Ranking nanobody variants against an acyl carrier protein

The starting design is a 123-residue nanobody (VHH) modelled against a mostly helical face of an acyl carrier protein from Actinomycetes.

Target sequence: MTDAAASTATAVDRTKAVETIASALAEVLGHDLPDLTEDSRLFDQVGLDSSGVFELLMALEEAFSIELDTDNLEMSHFESVRTLADFLLGEMGA

Starting nanobody: EVQLLESGGGEVQPGGSLRLSCAASGFTPKISLESWYRQAPGKQREWVSTIVGDFGIDYAESVKGRFTISRDNAKNTLYLQMSSLRAEDTAVYYCAKRVYEPVGGRYEYVEYWGQGTLVTVKP

Backbone model:
Amino acid sequence: MTDAAASTATAVDRTKAVETIASALAEVLGHDLPDLTEDSRLFDQVGLDSSGVFELLMALEEAFSIELDTDNLEMSHFESVRTLADFLLGEMGA
Amino acid sequence: EVQLLESGGGEVQPGGSLRLSCAASGFTPKISLESWYRQAPGKQREWVSTIVGDFGIDYAESVKGRFTISRDNAKNTLYLQMSSLRAEDTAVYYCAKRVYEPVGGRYEYVEYWGQGTLVTVKP
């Protein structure tokens, strides 16, 4: 049997990652995002511009204790809240 | 010491092209917000274009379709390819780089500016 405690911790880590992304988006955009889901597309639906992308990245670097540079980020990481969360969890050493 | 140095300005005929460069030195490869601004004589400085990494690109409406922002990560150099130039594009062009870095024990946004390069589009 897999360790239920380890599975629960992983689920909490992902939930926290999604919540952190949602909070950062609301702060960057300056308004609530009541309809946000993991499937929300960051540019098409949420409406990030280049300045917002930069502010989001800096907030996420701090929140996840990671360093982001020109070598490890691609446009595909910003398709949705889900893909961004997956990328960030992977960068934290998973 | 960090520095930004623009180059590539000059005189050009209407409809012509120029490529501006902004060489950055003393910066780490950390993600930053890089922009071009311009200031025509007697006018306020106006935003032209911004790039974040290779993917977060925006343009002022007045230059969309005519100007292209890009960067070369290996050379740490920002570019502005200008085409279909018009008299109203005459200005001193500045590059700017915004970085989030530790200042006195806390992180702050710090903005660095170049000295500018003159672009003159002949009437």

Every structure and binding outcome here is a prediction, with no measurements behind it. Numbering runs sequentially along each chain rather than following an antibody scheme.

The nanobody gathers around the target's Phe54, touching it with Ile31 and Leu33 from CDR1, Val52 from CDR2, and Arg98 and Tyr109 from CDR3. The binder's Ile31, Tyr100 and Tyr109 cover target Met58, a helical turn along. Binder Phe55 lies against a patch that includes target Leu73, Met75 and Phe78, while binder Asp58 hydrogen-bonds to target Ser50.

All swaps are in the nanobody. Each variant is built from and compared with the baseline, meaning the best design so far.

1. With leucine in place of Tyr100, predicted binding gets much worse. The CDR3 tyrosine rests on target Met58, and with leucine the nanobody cannot be placed reliably. Aromatic rings pair well with methionine, so a shorter, branched side chain may be a poor substitute despite being hydrophobic.

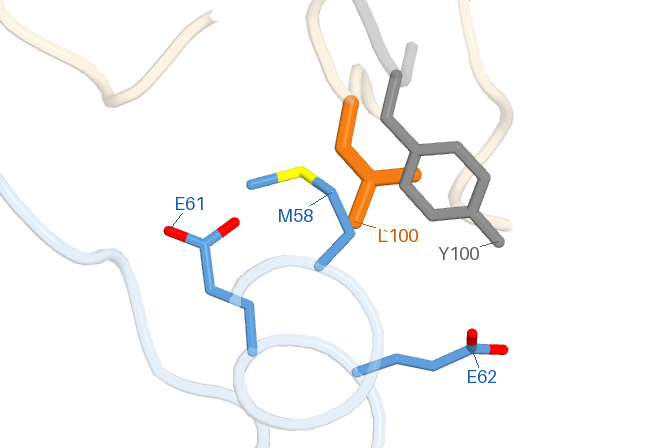
Leucine (orange) in place of Tyr100 (gray), with target Met58, Glu61 and Glu62 in blue. Dashes in these pictures mark polar contacts in a single prediction; the text goes by what most predictions agree on, which may be fewer bonds.

2. Alanine in place of Pro29, together with proline in place of Ile57, is likely a wash. The original residues only graze target Asp69 and Ser50, respectively, and neither replacement keeps a consistent contact. Binder Lys30 settles against target Asp69 without evident benefit, so the baseline stays.

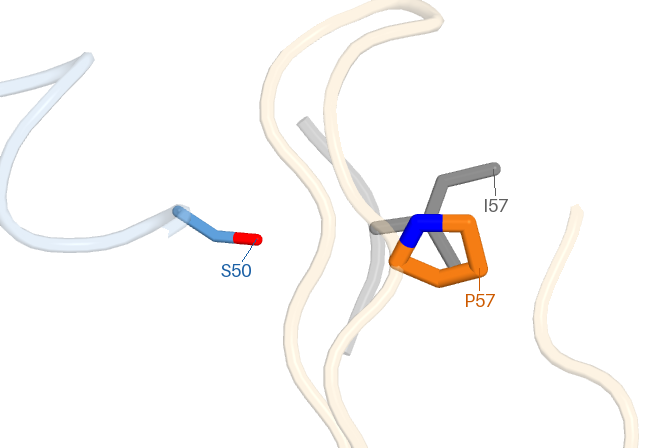
Proline in place of Ile57, shown with target Ser50.

3. The variant with leucine in place of Ile31 and glutamate in place of Arg98 loses a great deal of predicted strength against the baseline. Ile31 normally nestles among target Phe54, Leu57, Met58, Leu68 and Thr70, and Arg98 leans on that same phenylalanine. No dependable pose emerges for the variant. Altered branching could spoil the fit, or a new negative charge could be unwelcome on this acidic target, but the effects cannot be separated.

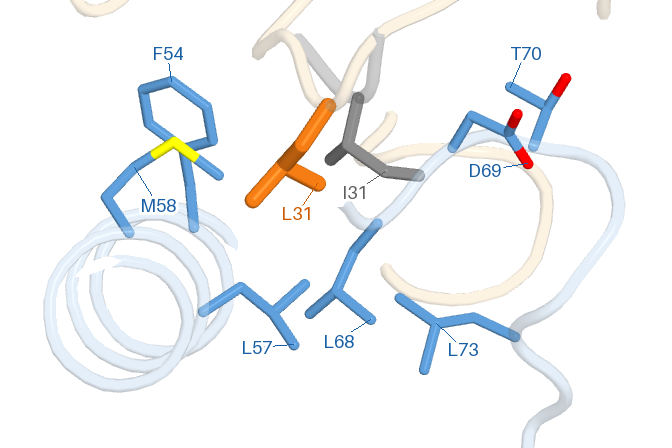
Leucine in place of Ile31, overlaid on the baseline pose, with target residues including Phe54, Leu57, Met58 and Thr70.

4. When it comes to isoleucine in place of Leu33 plus lysine in place of Arg98, modelled binding gets far worse. Both original residues touch target Phe54, with the leucine also reaching target Ser51, and the variant has no trustworthy placement. Swaps that look conservative can be costly at the center of an interface, though this pair alone does not say which is responsible.

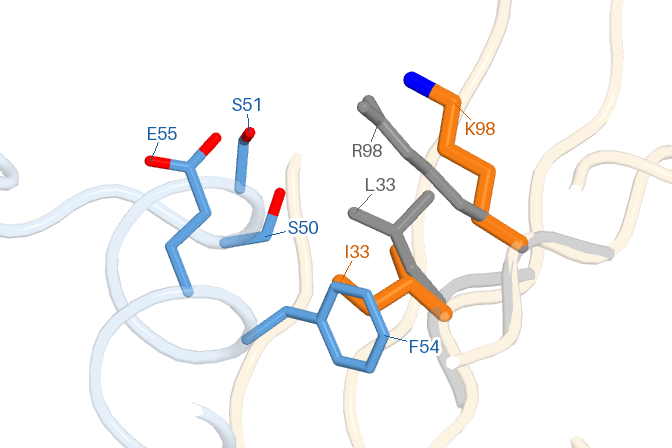
Isoleucine in place of Leu33 and lysine in place of Arg98, overlaid on the baseline pose near target Ser50, Ser51, Phe54 and Glu55.

5. Valine in place of Thr50 with proline in place of Asp58 is likely a major setback. Both original CDR2 residues sit against target Ser50, and the aspartate hydrogen-bonds to its side chain and backbone. The variant's position on the target is uncertain. Proline removes a possible repulsion from target Asp49, but it also gives up the bonding carboxylate and constrains the backbone. The valine may contribute too.

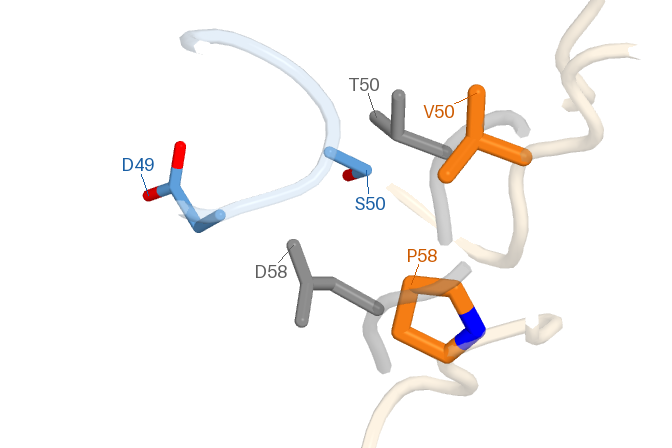
Proline in place of Asp58 and valine in place of Thr50, beside target Asp49 and Ser50.

6. With glutamine in place of Leu33, the computed interaction is much weaker than the baseline's. Leucine's packing against target Ser51 and Phe54 gives way to a complex with no convincing arrangement. As this swap comes alone, it shows that position 33 matters, probably because a polar amide is ill suited to covering the target's aromatic ring.

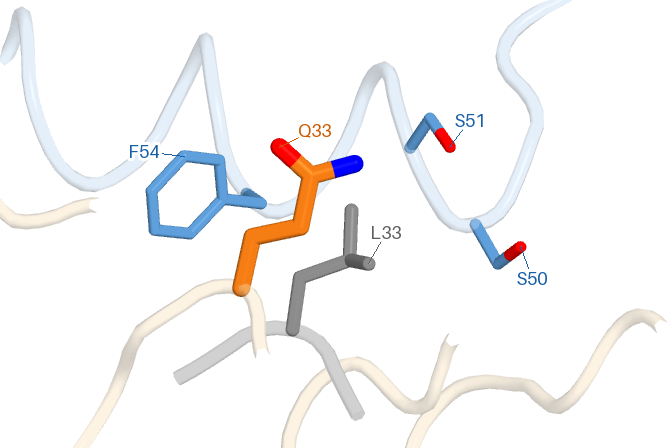
Glutamine in place of Leu33, with target Ser50, Ser51 and Phe54.

7. Now, with valine in place of Gly56, predicted binding gets better. Glycine hardly reaches target Ser50, whereas valine presses against both that serine and target Val53, plausibly filling unused space with nonpolar surface. Elsewhere, binder Tyr100 gains a hydrogen bond to target Glu62, and binder Asp58 loses its bond to the backbone of target Ser50. This variant becomes the baseline.

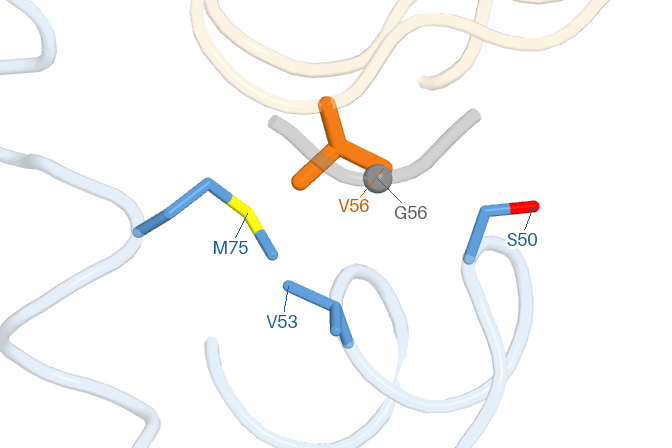
Valine in place of Gly56, with target Ser50, Val53 and Met75.

8. Isoleucine in place of both Phe55 and Tyr109 is likely a setback. Ile55 keeps target Leu73, Glu74, Met75 and Phe78 but loses Val53, while Ile109 keeps target Phe54 but loses Glu55 and Met58. Neighboring contacts also shuffle, with binder Val56 coming off target Ser50. The smaller side chains seem unable to span what the rings cover, though either swap could account for the decline.

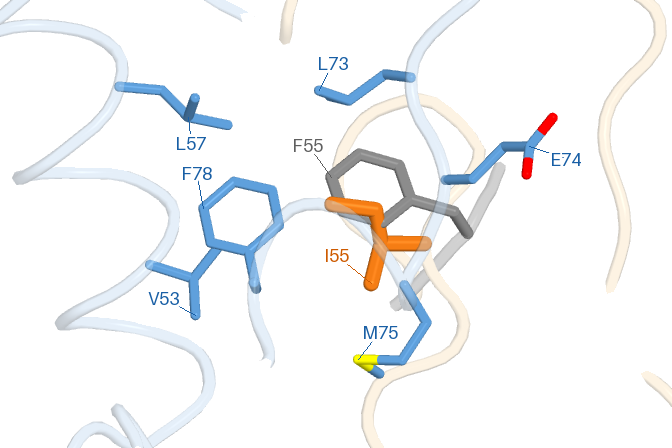
Isoleucine in place of Phe55, with target residues including Val53, Leu73, Met75 and Phe78.

9. The variant with leucine in place of Ser32 keeps roughly the predicted strength of the baseline. Either side chain only brushes target Phe54, so the added hydrophobic bulk apparently finds little to cover. A salt bridge appears between binder Arg98 and target Glu55 without lifting the ranking, and the serine stays.

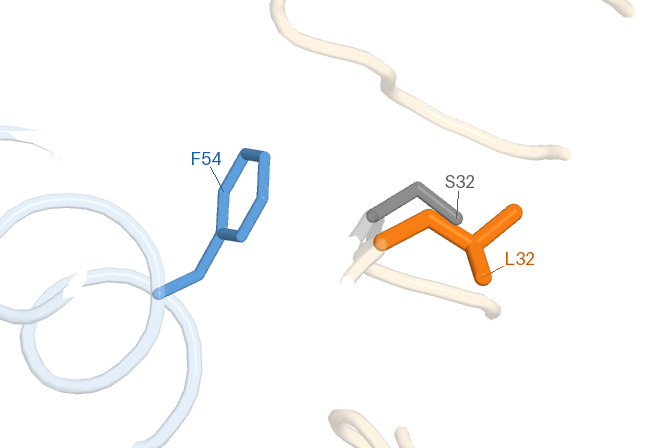
Leucine in place of Ser32, near target Phe54.

10. As for methionine in place of Arg98, modelled binding stays about where it was. Arginine lies against target Phe54 and, in this baseline, hydrogen-bonds to target Ser51. Methionine retains only the packing, which suggests that a long, flexible side chain counts for more here than the positive charge or that bond. The swap is not carried forward.

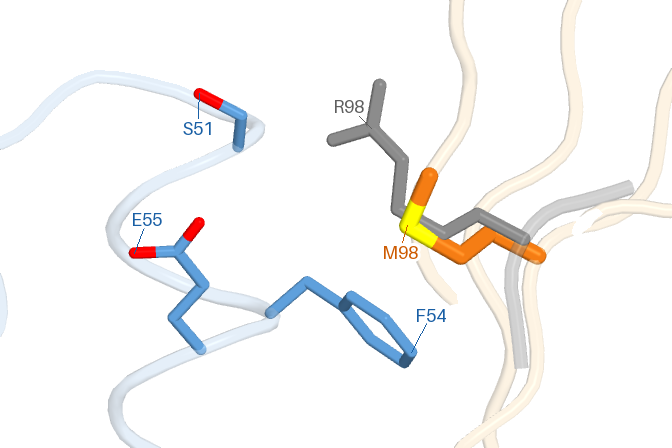
Methionine in place of Arg98, with target Ser51, Phe54 and Glu55.

11. Isoleucine in place of Val99 plus asparagine in place of Tyr109 is likely a step backward. Position 99 makes only glancing contact with target Phe54 either way. Position 109 trades broad packing on target Phe54, Glu55 and Met58 for a hydrogen bond to that glutamate. Losing the ring is the more plausible cause, although it is not tested alone.

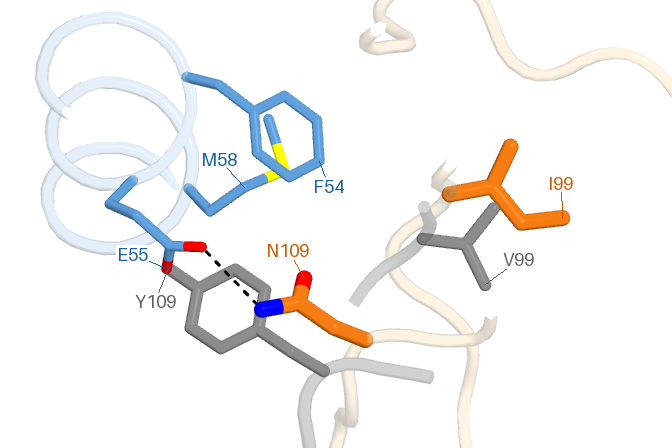
Asparagine in place of Tyr109 and isoleucine in place of Val99, with target Phe54, Glu55 and Met58.

12. With alanine in place of Pro29 and lysine in place of Arg98, the predicted interaction gains strength over the baseline. Position 29 has no lasting target contact before or after, and lysine stays on target Phe54 while dropping arginine's bond to target Ser51. Binder Lys30 now touches target Asp69 and makes a backbone hydrogen bond to target Thr70, perhaps reflecting a shift in CDR1, while binder Asp58 sits near the like-charged target Asp49. These contacts do not settle which swap helps, and both go into the baseline. Lysine's acceptability here casts suspicion on Ile33 in variant 4, although the backgrounds differ.

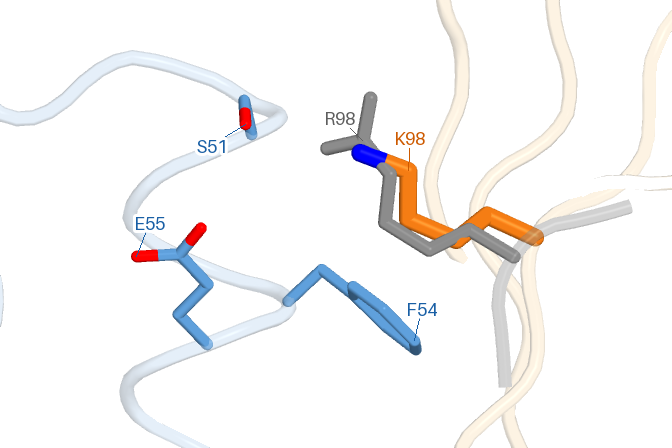
Lysine in place of Arg98, with target Ser51, Phe54 and Glu55.

13. When it comes to leucine in place of Gly53, computed binding gets much better. Glycine only skims target Thr70, but leucine reaches target Leu57, Thr70, Leu73 and Phe78. Covering this largely hydrophobic patch probably explains the gain. Binder Val52 also picks up target Val53, while binder Lys30 loses its recent contacts and binder Ile31 lets go of target Leu68. Leu53 joins the baseline.

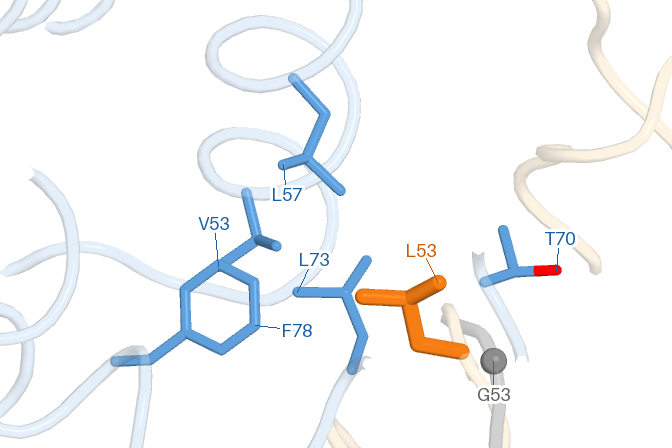
Leucine in place of Gly53, with target Val53, Leu57, Thr70, Leu73 and Phe78.

14. Methionine in place of Ile31 with leucine in place of Val52 is likely a wash. Methionine meets the same target residues as isoleucine, and Leu52 keeps target Val53 and Phe54 while leaving Ser50. Other contacts come and go, including the loss of binder Leu53's hold on target Leu57. The hydrophobic pair seems tolerated, but the baseline stands.

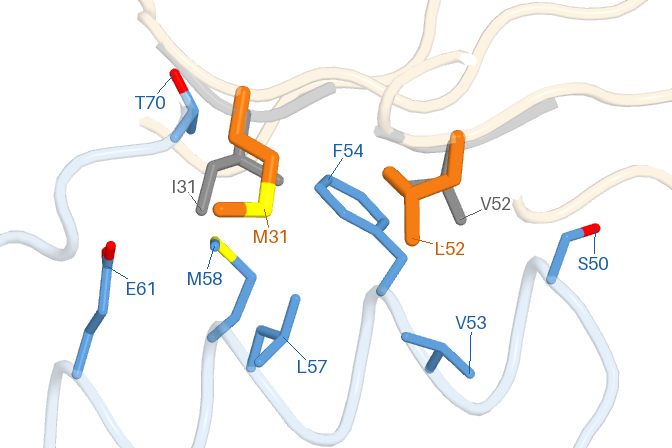
Methionine in place of Ile31 and leucine in place of Val52, with target residues including Val53, Phe54, Leu57 and Met58.

15. The variant with serine in place of Lys30 is expected to bind about as strongly as the baseline. Both residues have only marginal contact with target Thr70, so there appears to be little to lose by shortening the side chain and removing its charge. Lysine stays.

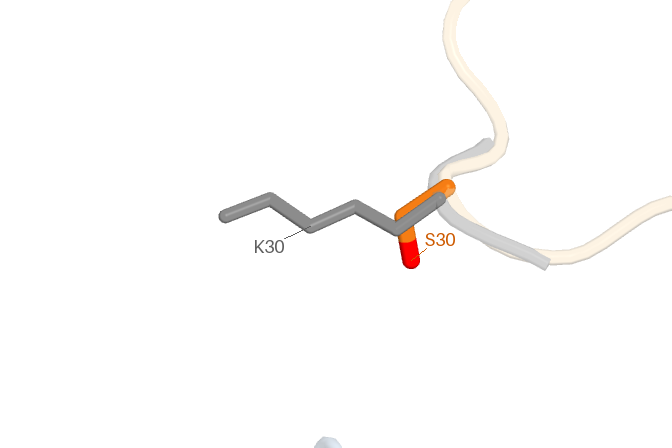
Serine in place of Lys30, with no target residue near enough to draw.

16. Now, with lysine in place of Thr50, predicted binding stays about level. Threonine scarcely meets target Ser50 in this baseline, whereas lysine hydrogen-bonds to target Ser51. Binder Leu33 and Asp58 add contacts with target Ser50 and Asp49, respectively. The new bond may only repay the cost of taking polar groups out of water, and the swap is not kept.

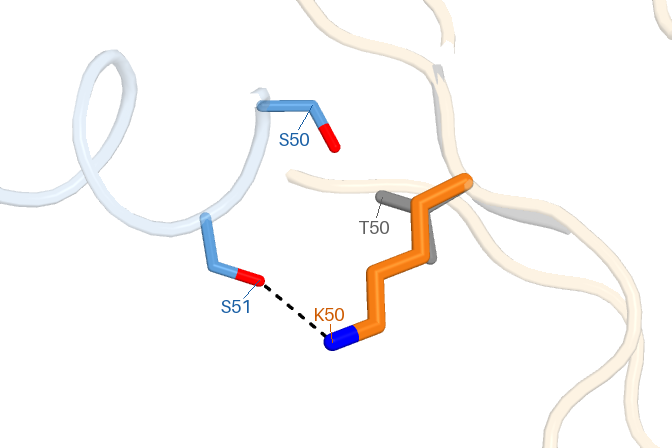
Lysine in place of Thr50, with target Ser50 and Ser51.

17. Arginine in place of Phe55 is likely a setback. The ring spreads across target Leu73, Glu74, Met75 and Phe78, while arginine holds only the methionine and forms no salt bridge with the glutamate. Binder Val56 also reaches target Met75, without making up the difference. This patch appears to prefer a broad nonpolar face despite its acidic residue.

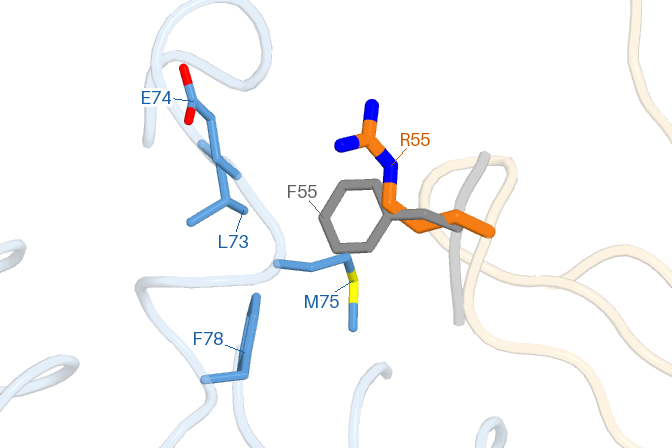
Arginine in place of Phe55, with target Leu73, Glu74, Met75 and Phe78.

18. With tyrosine in place of Ser32 and histidine in place of Val52, the modelled interaction loses a lot of strength against the baseline. Position 32 still only grazes target Phe54, and histidine touches target Ser50, Val53 and Phe54 just as valine does. Binder Ile31 loses target Leu57, while binder Leu33 and Asp58 gain contacts, so the contacts hardly explain so large a drop. A bulkier, polar ring may fit poorly at position 52, but tyrosine cannot be ruled out.

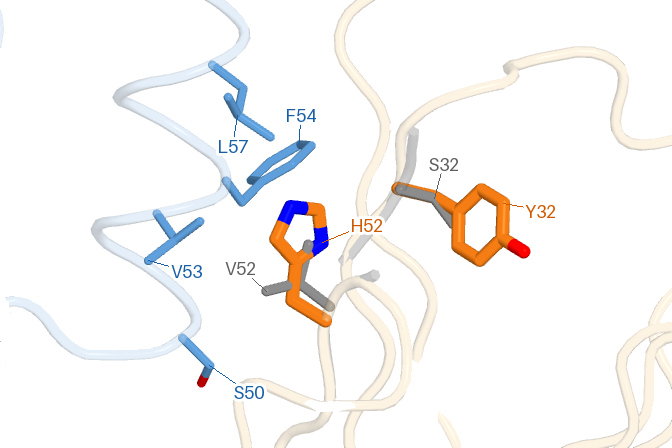
Histidine in place of Val52 and tyrosine in place of Ser32, with target Ser50, Val53, Phe54 and Leu57.

The best design overall is variant 13, which has a confidently predicted interface and ranks far above the start. It carries alanine in place of Pro29, leucine in place of Gly53, valine in place of Gly56 and lysine in place of Arg98.

Final nanobody: EVQLLESGGGEVQPGGSLRLSCAASGFTAKISLESWYRQAPGKQREWVSTIVLDFVIDYAESVKGRFTISRDNAKNTLYLQMSSLRAEDTAVYYCAKKVYEPVGGRYEYVEYWGQGTLVTVKP

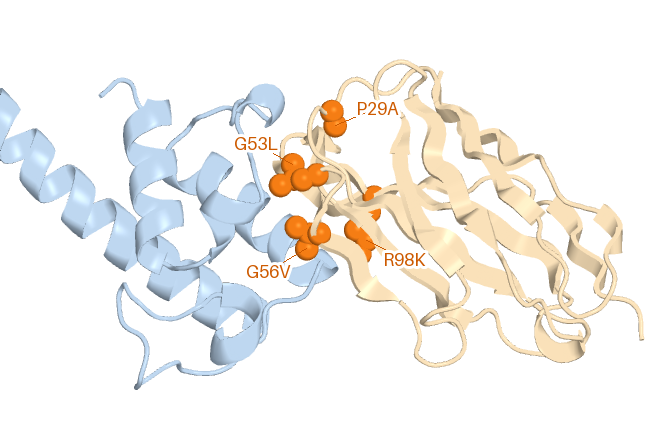
The whole final complex, with the target pale blue, the nanobody pale orange and the side chains that differ from the start as orange spheres.

Against this target, the predictions favor well-fitted hydrophobic coverage of adjoining patches. Around target Phe54 and Met58, that means nonpolar side chains at binder positions 31 and 52, leucine at 33, and tyrosines at 100 and 109. Binder position 98 suits a long side chain that can lie against the target's ring, and it need not be charged.

Across target Val53, Leu57, Leu73, Met75 and Phe78, the predictions favor a filled-out CDR2, with leucine at binder position 53, phenylalanine at 55 and valine at 56. The leucine brings the largest predicted gain, and the valine also reaches target Phe43 in the final model. At the polar edge, binder Asp58 looks worth keeping for its hydrogen bonds to target Ser50, though it is never changed alone.

The predictions argue against shrinking the binder's interface aromatics or putting polar side chains at positions 33 and 55. Paired swaps also suggest caution with isoleucine at 33, histidine at 52, proline at 58 and glutamate at 98. An extra hydrogen bond or salt bridge does not by itself promise tighter predicted binding, and the clearest gains come where a nonpolar side chain replaces a glycine beside hydrophobic target surface.